# Editing an antibody Fv against a SpoVG family protein

The starting design is an antibody Fv set against strands, loops and helical residues of a septation protein of the SpoVG family, from Planctomycetota. Structures and binding effects alike are computed here, not measured.

Target: MIDLTDLRFTSAPPHLRASGLLGWVRFVTLDGLVIDGVGVRRTREGIFALSFPERTSRDGTRHAIVRPVDDRTRREIEDAVFDALDIDPEEVQP

Starting design: VH: EVQLVESGGGLVQPGGSLRLSCAASGYTFSNFALHWVRQAPGKGLEWIGGIYAGEGYTIFSPKFKGRFTISADTSKNTAYLQMNSLRAEDTAVYYCARLNLINYLAYWGQGTLVTVSS VL: DIQMTQSPSSLSASVGDRVTITCRASSSSSNSEYHWYQQKPGKAPKLLIYSASRLGSGVPSRFSGSRSGTDFTLTISSLQPEDFATYYCQQYDLSSDLSTFGQGTKVEIK

Here is the predicted structure of the unmutated complex.
Amino acid sequence: MIDLTDLRFTSAPPHLRASGLLGWVRFVTLDGLVIDGVGVRRTREGIFALSFPERTSRDGTRHAIVRPVDDRTRREIEDAVFDALDIDPEEVQP
Amino acid sequence: EVQLVESGGGLVQPGGSLRLSCAASGYTFSNFALHWVRQAPGKGLEWIGGIYAGEGYTIFSPKFKGRFTISADTSKNTAYLQMNSLRAEDTAVYYCARLNLINYLAYWGQGTLVTVSS
Amino acid sequence: DIQMTQSPSSLSASVGDRVTITCRASSSSSNSEYHWYQQKPGKAPKLLIYSASRLGSGVPSRFSGSRSGTDFTLTISSLQPEDFATYYCQQYDLSSDLSTFGQGTKVEIK
Repeated sequence: MIDLTDLRFTSAPPHLRASGLLGWVRFVTLDGLVIDGVGVRRTREGIFALSFPERTSRDGTRHAIVRPVDDRTRREIEDAVFDALDIDPEEVQP
Repeated sequence: EVQLVESGGGLVQPGGSLRLSCAASGYTFSNFALHWVRQAPGKGLEWIGGIYAGEGYTIFSPKFKGRFTISADTSKNTAYLQMNSLRAEDTAVYYCARLNLINYLAYWGQGTLVTVSS
Repeated sequence: DIQMTQSPSSLSASVGDRVTITCRASSSSSNSEYHWYQQKPGKAPKLLIYSASRLGSGVPSRFSGSRSGTDFTLTISSLQPEDFATYYCQQYDLSSDLSTFGQGTKVEIK
């Protein structure tokens, strides 16, 4: 289980919320790294997922700024974040 | 345990002002919006507005914009409803409630009664 | 300018009855969420159904919700003594953050 502290949620403006981007989370890892700008998304089917921050290079290629090392780690981070946001585990992507 | 406790209700004369408080505990205050909903005696629920305390972002039902304001003090985990120019039709139980991320009111306080009597 | 119209405004039913309450949204906004709440006399409302059909935490499975266009239905499959209450639908418009409650449906013992 990933240990995340100091989790903060910032709501997105209405037009982004309507498109499925509910807001962003910021949290602190056990090793003291602040991770910010992690998007909280919900699909039309009601499934929640995190969207890790990226930058776009001049040629349009997207590059992660920070991301989970693998799917197991992604799920652990999502479990911790969504538990703190009072989201039912059954509504989180597998 | 998430708890919301309203206070500040009471008797006030028409034209008067009153500030209601909603003390929140059991969760990270700035992570969820707090909304105010009122219910006149024998009547239905009426949404007033809400605030995300961290950003200070507020939203109001068009019906209440101008007479009521919503604010928060994150150091006290408390949201406020300032009501001005009160009228008899503002007599109601006032609830605060915490909005979940998909915009339903998961947790409610017990309510505080405001009576506007001439 | 969203209005939520509930019907009926009240109904009488017996324990064990199947109860159906409907709510109609005046606007066909695709960017809205719809919820149902239960309220007993002297108590704060309690969430029953969110996102039209998903059960709230701790809500018995005899409650269900469904949607057809702008029509929303709350069903209690077998009414229990603790279900005599007033029920409210709510629309939350994600594009404006505005919310509206229906006027309520009182379910009474026959």

Numbering runs sequentially along each chain. Heavy-chain L101 lies against the target's hydrophobic F9, L85 and I87, while heavy-chain N31 and E55 hydrogen-bond to the target backbone between L7 and S11. Salt bridges join heavy-chain R98 to target D86, light-chain E33 to target R42, and light-chain R54 to target E91.

## 1. Light-chain E33S

What happens when this glutamate becomes serine?

Light-chain E33S comes out far behind the start in the prediction. Short, neutral serine loses the salt bridge to target R42 and finds no lasting partner. Other contacts with target A18, R42 and E91 also disappear, suggesting that the bridge helps seat this side of the binder.

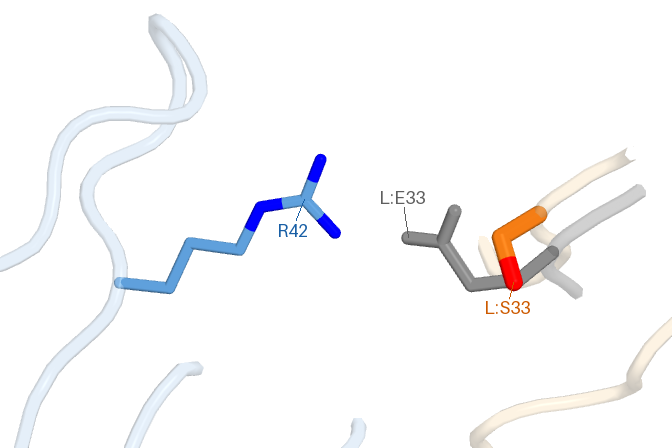
Light-chain E33S beside target R42, with the old side chain gray, the new one orange and the target blue. Only one of the repeated predictions is pictured each time, with dashes for its possible hydrogen bonds; the description keeps to bonds found in a majority of the models.

## 2. Heavy-chain N100K and light-chain D97Y

How do larger side chains fare in CDR-H3 and CDR-L3?

Together, heavy-chain N100K and light-chain D97Y are predicted to destabilize the complex severely. The asparagine only grazes target L85 and D86, and the aspartate target P14 and R17. The edited binder cannot be placed reliably, and neither edit can be blamed alone.

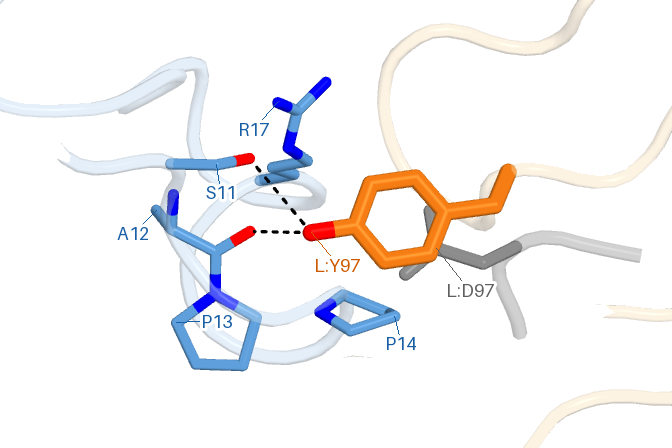
Light-chain D97Y with target P13, P14 and R17.

## 3. Heavy-chain N31M

Can methionine stand in for this CDR-H1 asparagine?

Predicted binding is greatly reduced by heavy-chain N31M. Asparagine hydrogen-bonds to the backbone of target L7 and F9 and rests against R8 and F9. Methionine lacks the amide for those bonds, a possible cause, though there is no dependable structure to inspect.

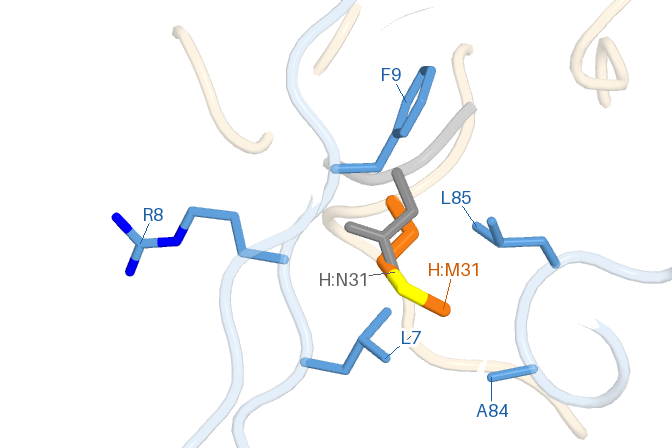
Heavy-chain N31M with target L7, R8, F9 and L85.

## 4. Heavy-chain N31V

What about compact, branched valine?

Heavy-chain N31V is expected to hurt badly, and the binder's placement is again uncertain. Valine plausibly gives up the hydrogen bonds without supplying enough packing in return.

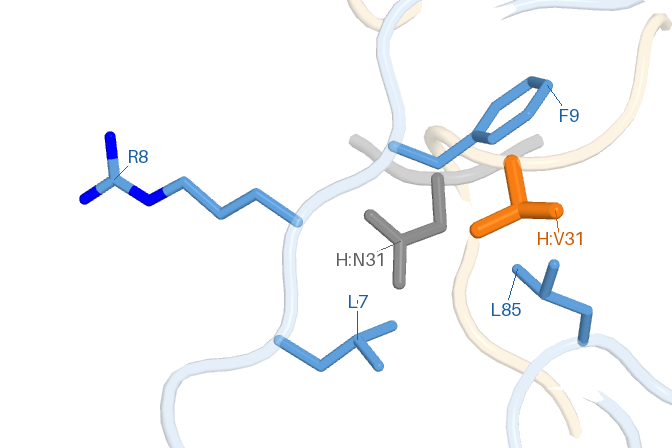
Heavy-chain N31V with target L7, R8, F9 and L85.

## 5. Light-chain Y50R

What does a positive charge do at this framework position?

Light-chain Y50R is predicted to stabilize the complex and enters the running best. Tyrosine touches and hydrogen-bonds to target E91, whereas arginine forms salt bridges with both D88 and E91. Light-chain R54 also gains a bridge to target D88. Matching the charge of this acidic loop probably explains the gain.

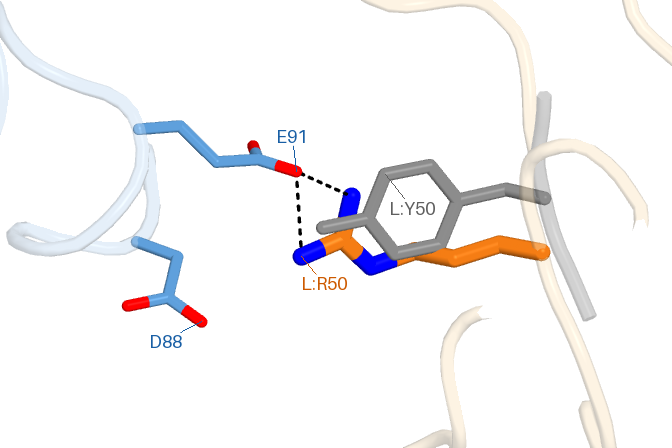
Light-chain Y50R with target D88 and E91.

## 6. Heavy-chain I102G

What follows from removing this CDR-H3 side chain?

Heavy-chain I102G comes out ahead in the prediction and is carried forward. Isoleucine presses against target R42 and F48, which glycine hardly reaches. Light-chain N31 also loses its packing with target A18, and light-chain R54 its bridge to target D88. These losses do not explain the gain; glycine may let the loop relax.

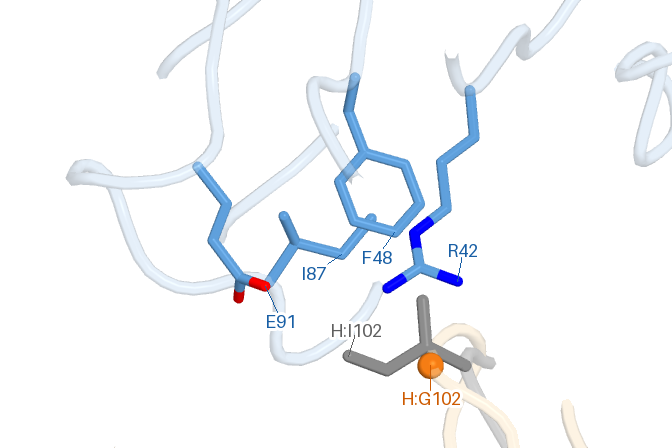
Heavy-chain I102G with target R42 and F48.

## 7. Heavy-chain Y52L

Can leucine replace this CDR-H2 tyrosine?

The predicted effect of heavy-chain Y52L is strongly negative. Tyrosine lies against target S11, while leucine only brushes it. Losing that contact may account for the cost.

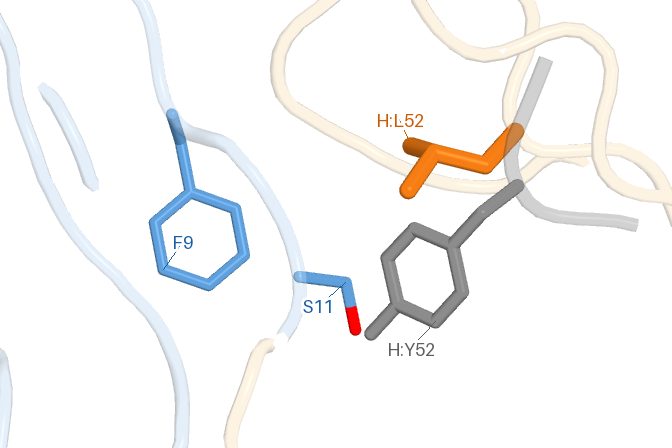
Heavy-chain Y52L with target F9 and S11.

## 8. Heavy-chain N31F

How does an aromatic ring fare in place of the asparagine?

With heavy-chain N31F, predicted binding is essentially unchanged, so the running best stands. Phenylalanine gives up the hydrogen bond to target F9 but extends the packing from R8 and F9 to L7 and L85. Heavy-chain Y52 gains a hydrogen bond to target R17. The ring may repay the lost bond as methionine and valine could not, although those were tried on an earlier design.

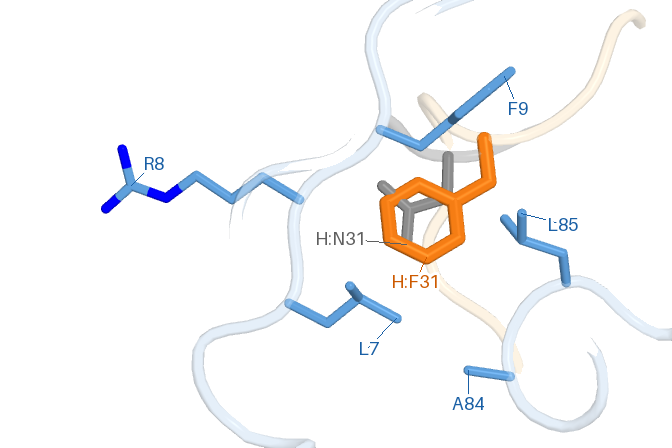
Heavy-chain N31F with target L7, R8, F9 and L85.

## 9. Heavy-chain N31F and Y52L

What do the previous two edits do together?

Heavy-chain N31F with Y52L comes out about level in the prediction, and the pair is not kept. Phenylalanine makes the same contacts as before, and leucine now sits against target S11. Light-chain R50 gains packing with target E91, while heavy-chain E55 loses it with target T10. Comparison with step 7 suggests that N31F makes the leucine tolerable.

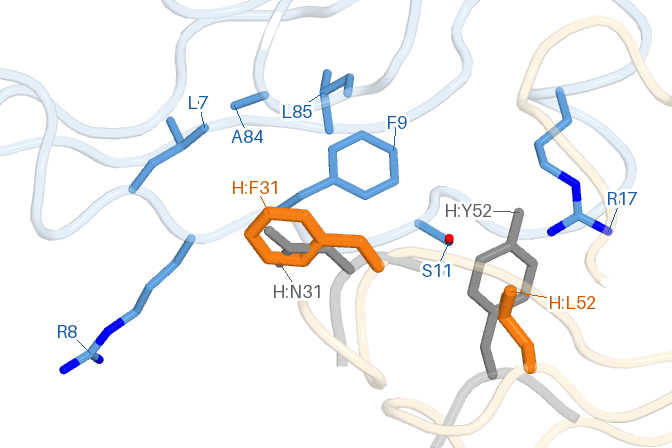
Heavy-chain N31F and Y52L with target R8, F9, S11 and L85.

## 10. Heavy-chain G54Q

What does adding a polar side chain here do?

The predicted effect of heavy-chain G54Q is roughly neutral, leaving the running best as it is. Glycine has no persistent target contact. Glutamine reaches target R8, but that touch apparently adds little.

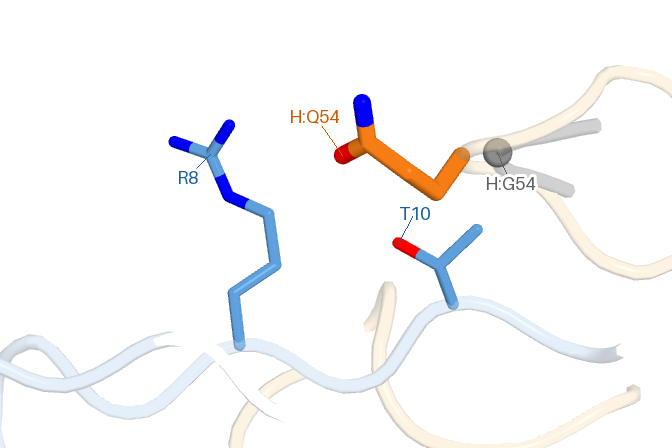
Heavy-chain G54Q with target R8 and T10.

## 11. Heavy-chain F32N and Y57I

What if two aromatic residues become smaller ones?

Heavy-chain F32N and Y57I together fall far behind in the prediction, with no reliable placement on the target. The phenylalanine lies against target L85 and D86, while the tyrosine only skims target P14. Lost phenylalanine packing is a plausible cause, but this step cannot separate the edits.

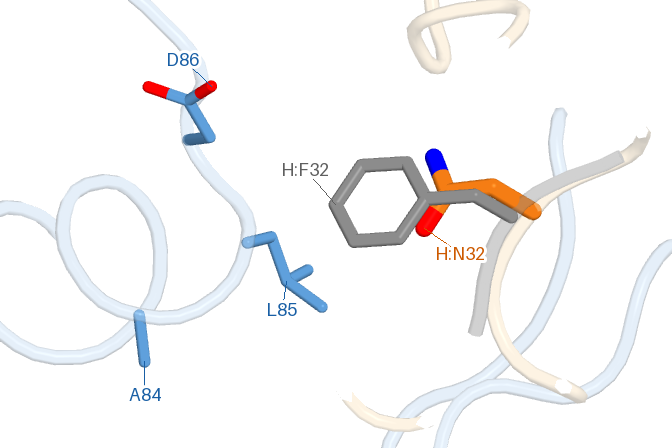
Heavy-chain F32N with target A84, L85 and D86.

## 12. Heavy-chain N31F and G54Q

How do the edits from steps 8 and 10 combine?

Predicted binding is improved by heavy-chain N31F with G54Q, and both join the running best. Phenylalanine covers target L7, R8, F9 and L85, while glutamine now hydrogen-bonds to the backbone of target F9. Glutamine seems to take over the asparagine's polar role as the ring adds packing, which would explain why neither edit is expected to help alone.

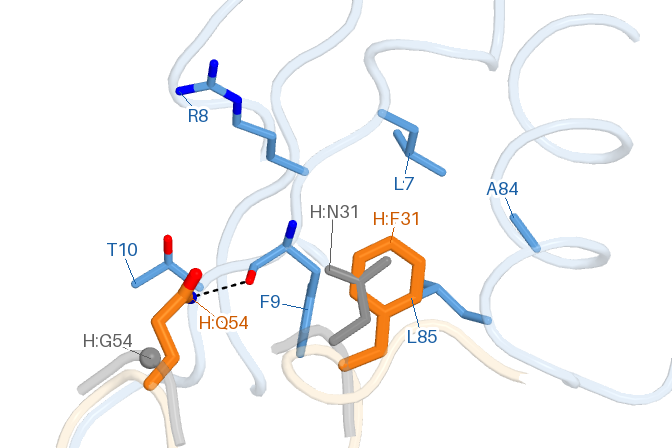
Heavy-chain N31F and G54Q with target L7, R8, F9 and L85.

## 13. Heavy-chain N103W

What does a bulky tryptophan do in CDR-H3?

Heavy-chain N103W leaves predicted binding about unchanged and is not kept. Asparagine by now only grazes target R42, whereas tryptophan rests on target R17 and L22. Hydrogen bonds appear from heavy-chain Y107 to target D86 and from the light-chain L94 backbone to target R17. Heavy-chain Y52 loses its packing with target R17, perhaps offsetting these additions.

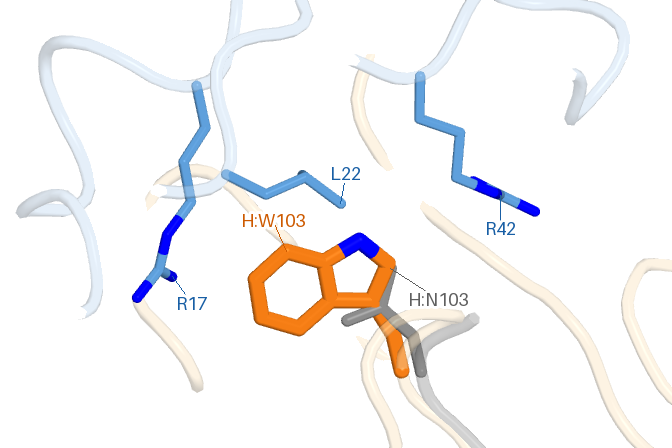
Heavy-chain N103W with target R17, L22 and R42.

## 14. Heavy-chain F32Y

What does one added hydroxyl change?

Heavy-chain F32Y is expected to hurt. Tyrosine stays against target L85 and hydrogen-bonds to its backbone, but loses phenylalanine's contact with target D86. The new bond may not repay that loss and the cost of stripping water from the hydroxyl.

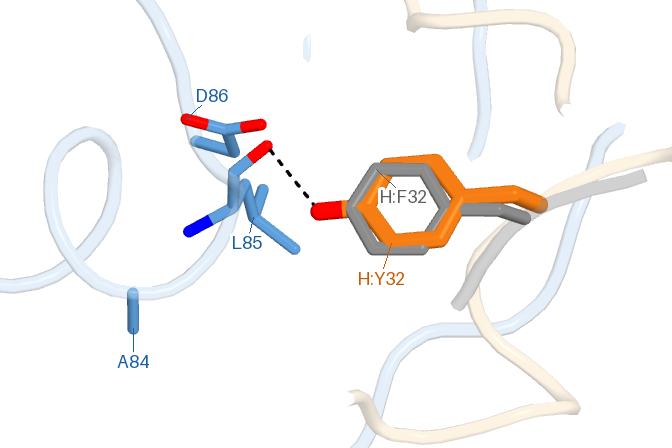
Heavy-chain F32Y with target A84, L85 and D86.

## 15. Light-chain N31D and L94V

How does a new negative charge fare alongside a smaller hydrophobic residue?

Light-chain N31D and L94V come out about even with the running best in the prediction and are not adopted. Aspartate trades a hydrogen bond to the backbone of target A18 for a salt bridge with target R44. Valine settles against target A18, which leucine scarcely meets. The changes may cancel, or each may matter little.

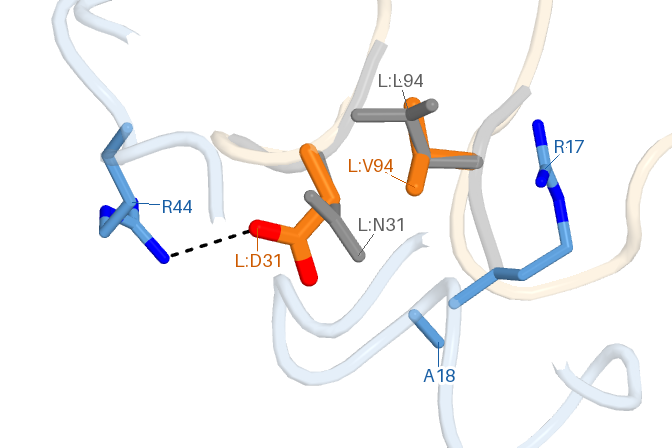
Light-chain N31D and L94V with target R17, A18 and R44.

## The resulting design

The overall best comes from step 12 and carries light-chain Y50R with heavy-chain N31F, G54Q and I102G. It comes out far ahead of the start in the prediction, with a confidently modelled interface.

Final design: VH: EVQLVESGGGLVQPGGSLRLSCAASGYTFSFFALHWVRQAPGKGLEWIGGIYAQEGYTIFSPKFKGRFTISADTSKNTAYLQMNSLRAEDTAVYYCARLNLGNYLAYWGQGTLVTVSS VL: DIQMTQSPSSLSASVGDRVTITCRASSSSSNSEYHWYQQKPGKAPKLLIRSASRLGSGVPSRFSGSRSGTDFTLTISSLQPEDFATYYCQQYDLSSDLSTFGQGTKVEIK

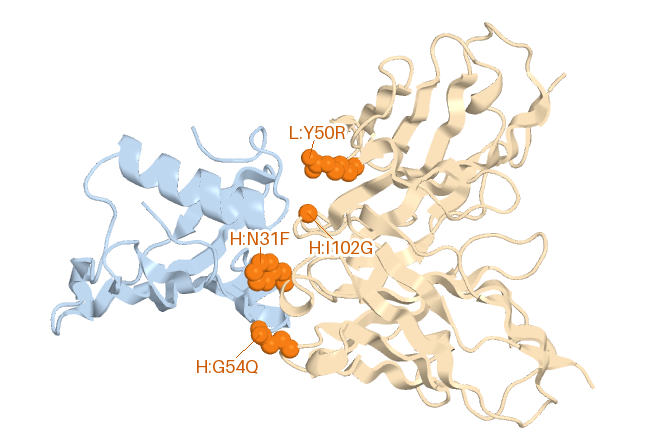
The whole final complex, with the target pale blue, the binder pale orange and side chains that differ from the start as orange spheres.

## What this target wants

The predictions favor a hydrophobic center flanked by matched charges. Heavy-chain F31, F32 and L101 cover the target patch around F9, L85 and I87. Arginines at light-chain 50 and 54 and heavy-chain 98 meet the target's acidic loop of D86, D88 and E91, while acidic light-chain E33 and D97 pair with target R42 and R17.

Along the target strand from R8 to S11, they favor packing combined with backbone hydrogen bonds: rings at heavy-chain 31 and 52, supported by polar heavy-chain Q54 and E55. At heavy-chain 102, they prefer glycine to isoleucine despite its weaker contact.

They disfavor serine at light-chain 33, methionine or valine at heavy-chain 31, tyrosine at heavy-chain 32, and heavy-chain Y52L without N31F. They also argue against pairing heavy-chain N100K with light-chain D97Y, or heavy-chain F32N with Y57I.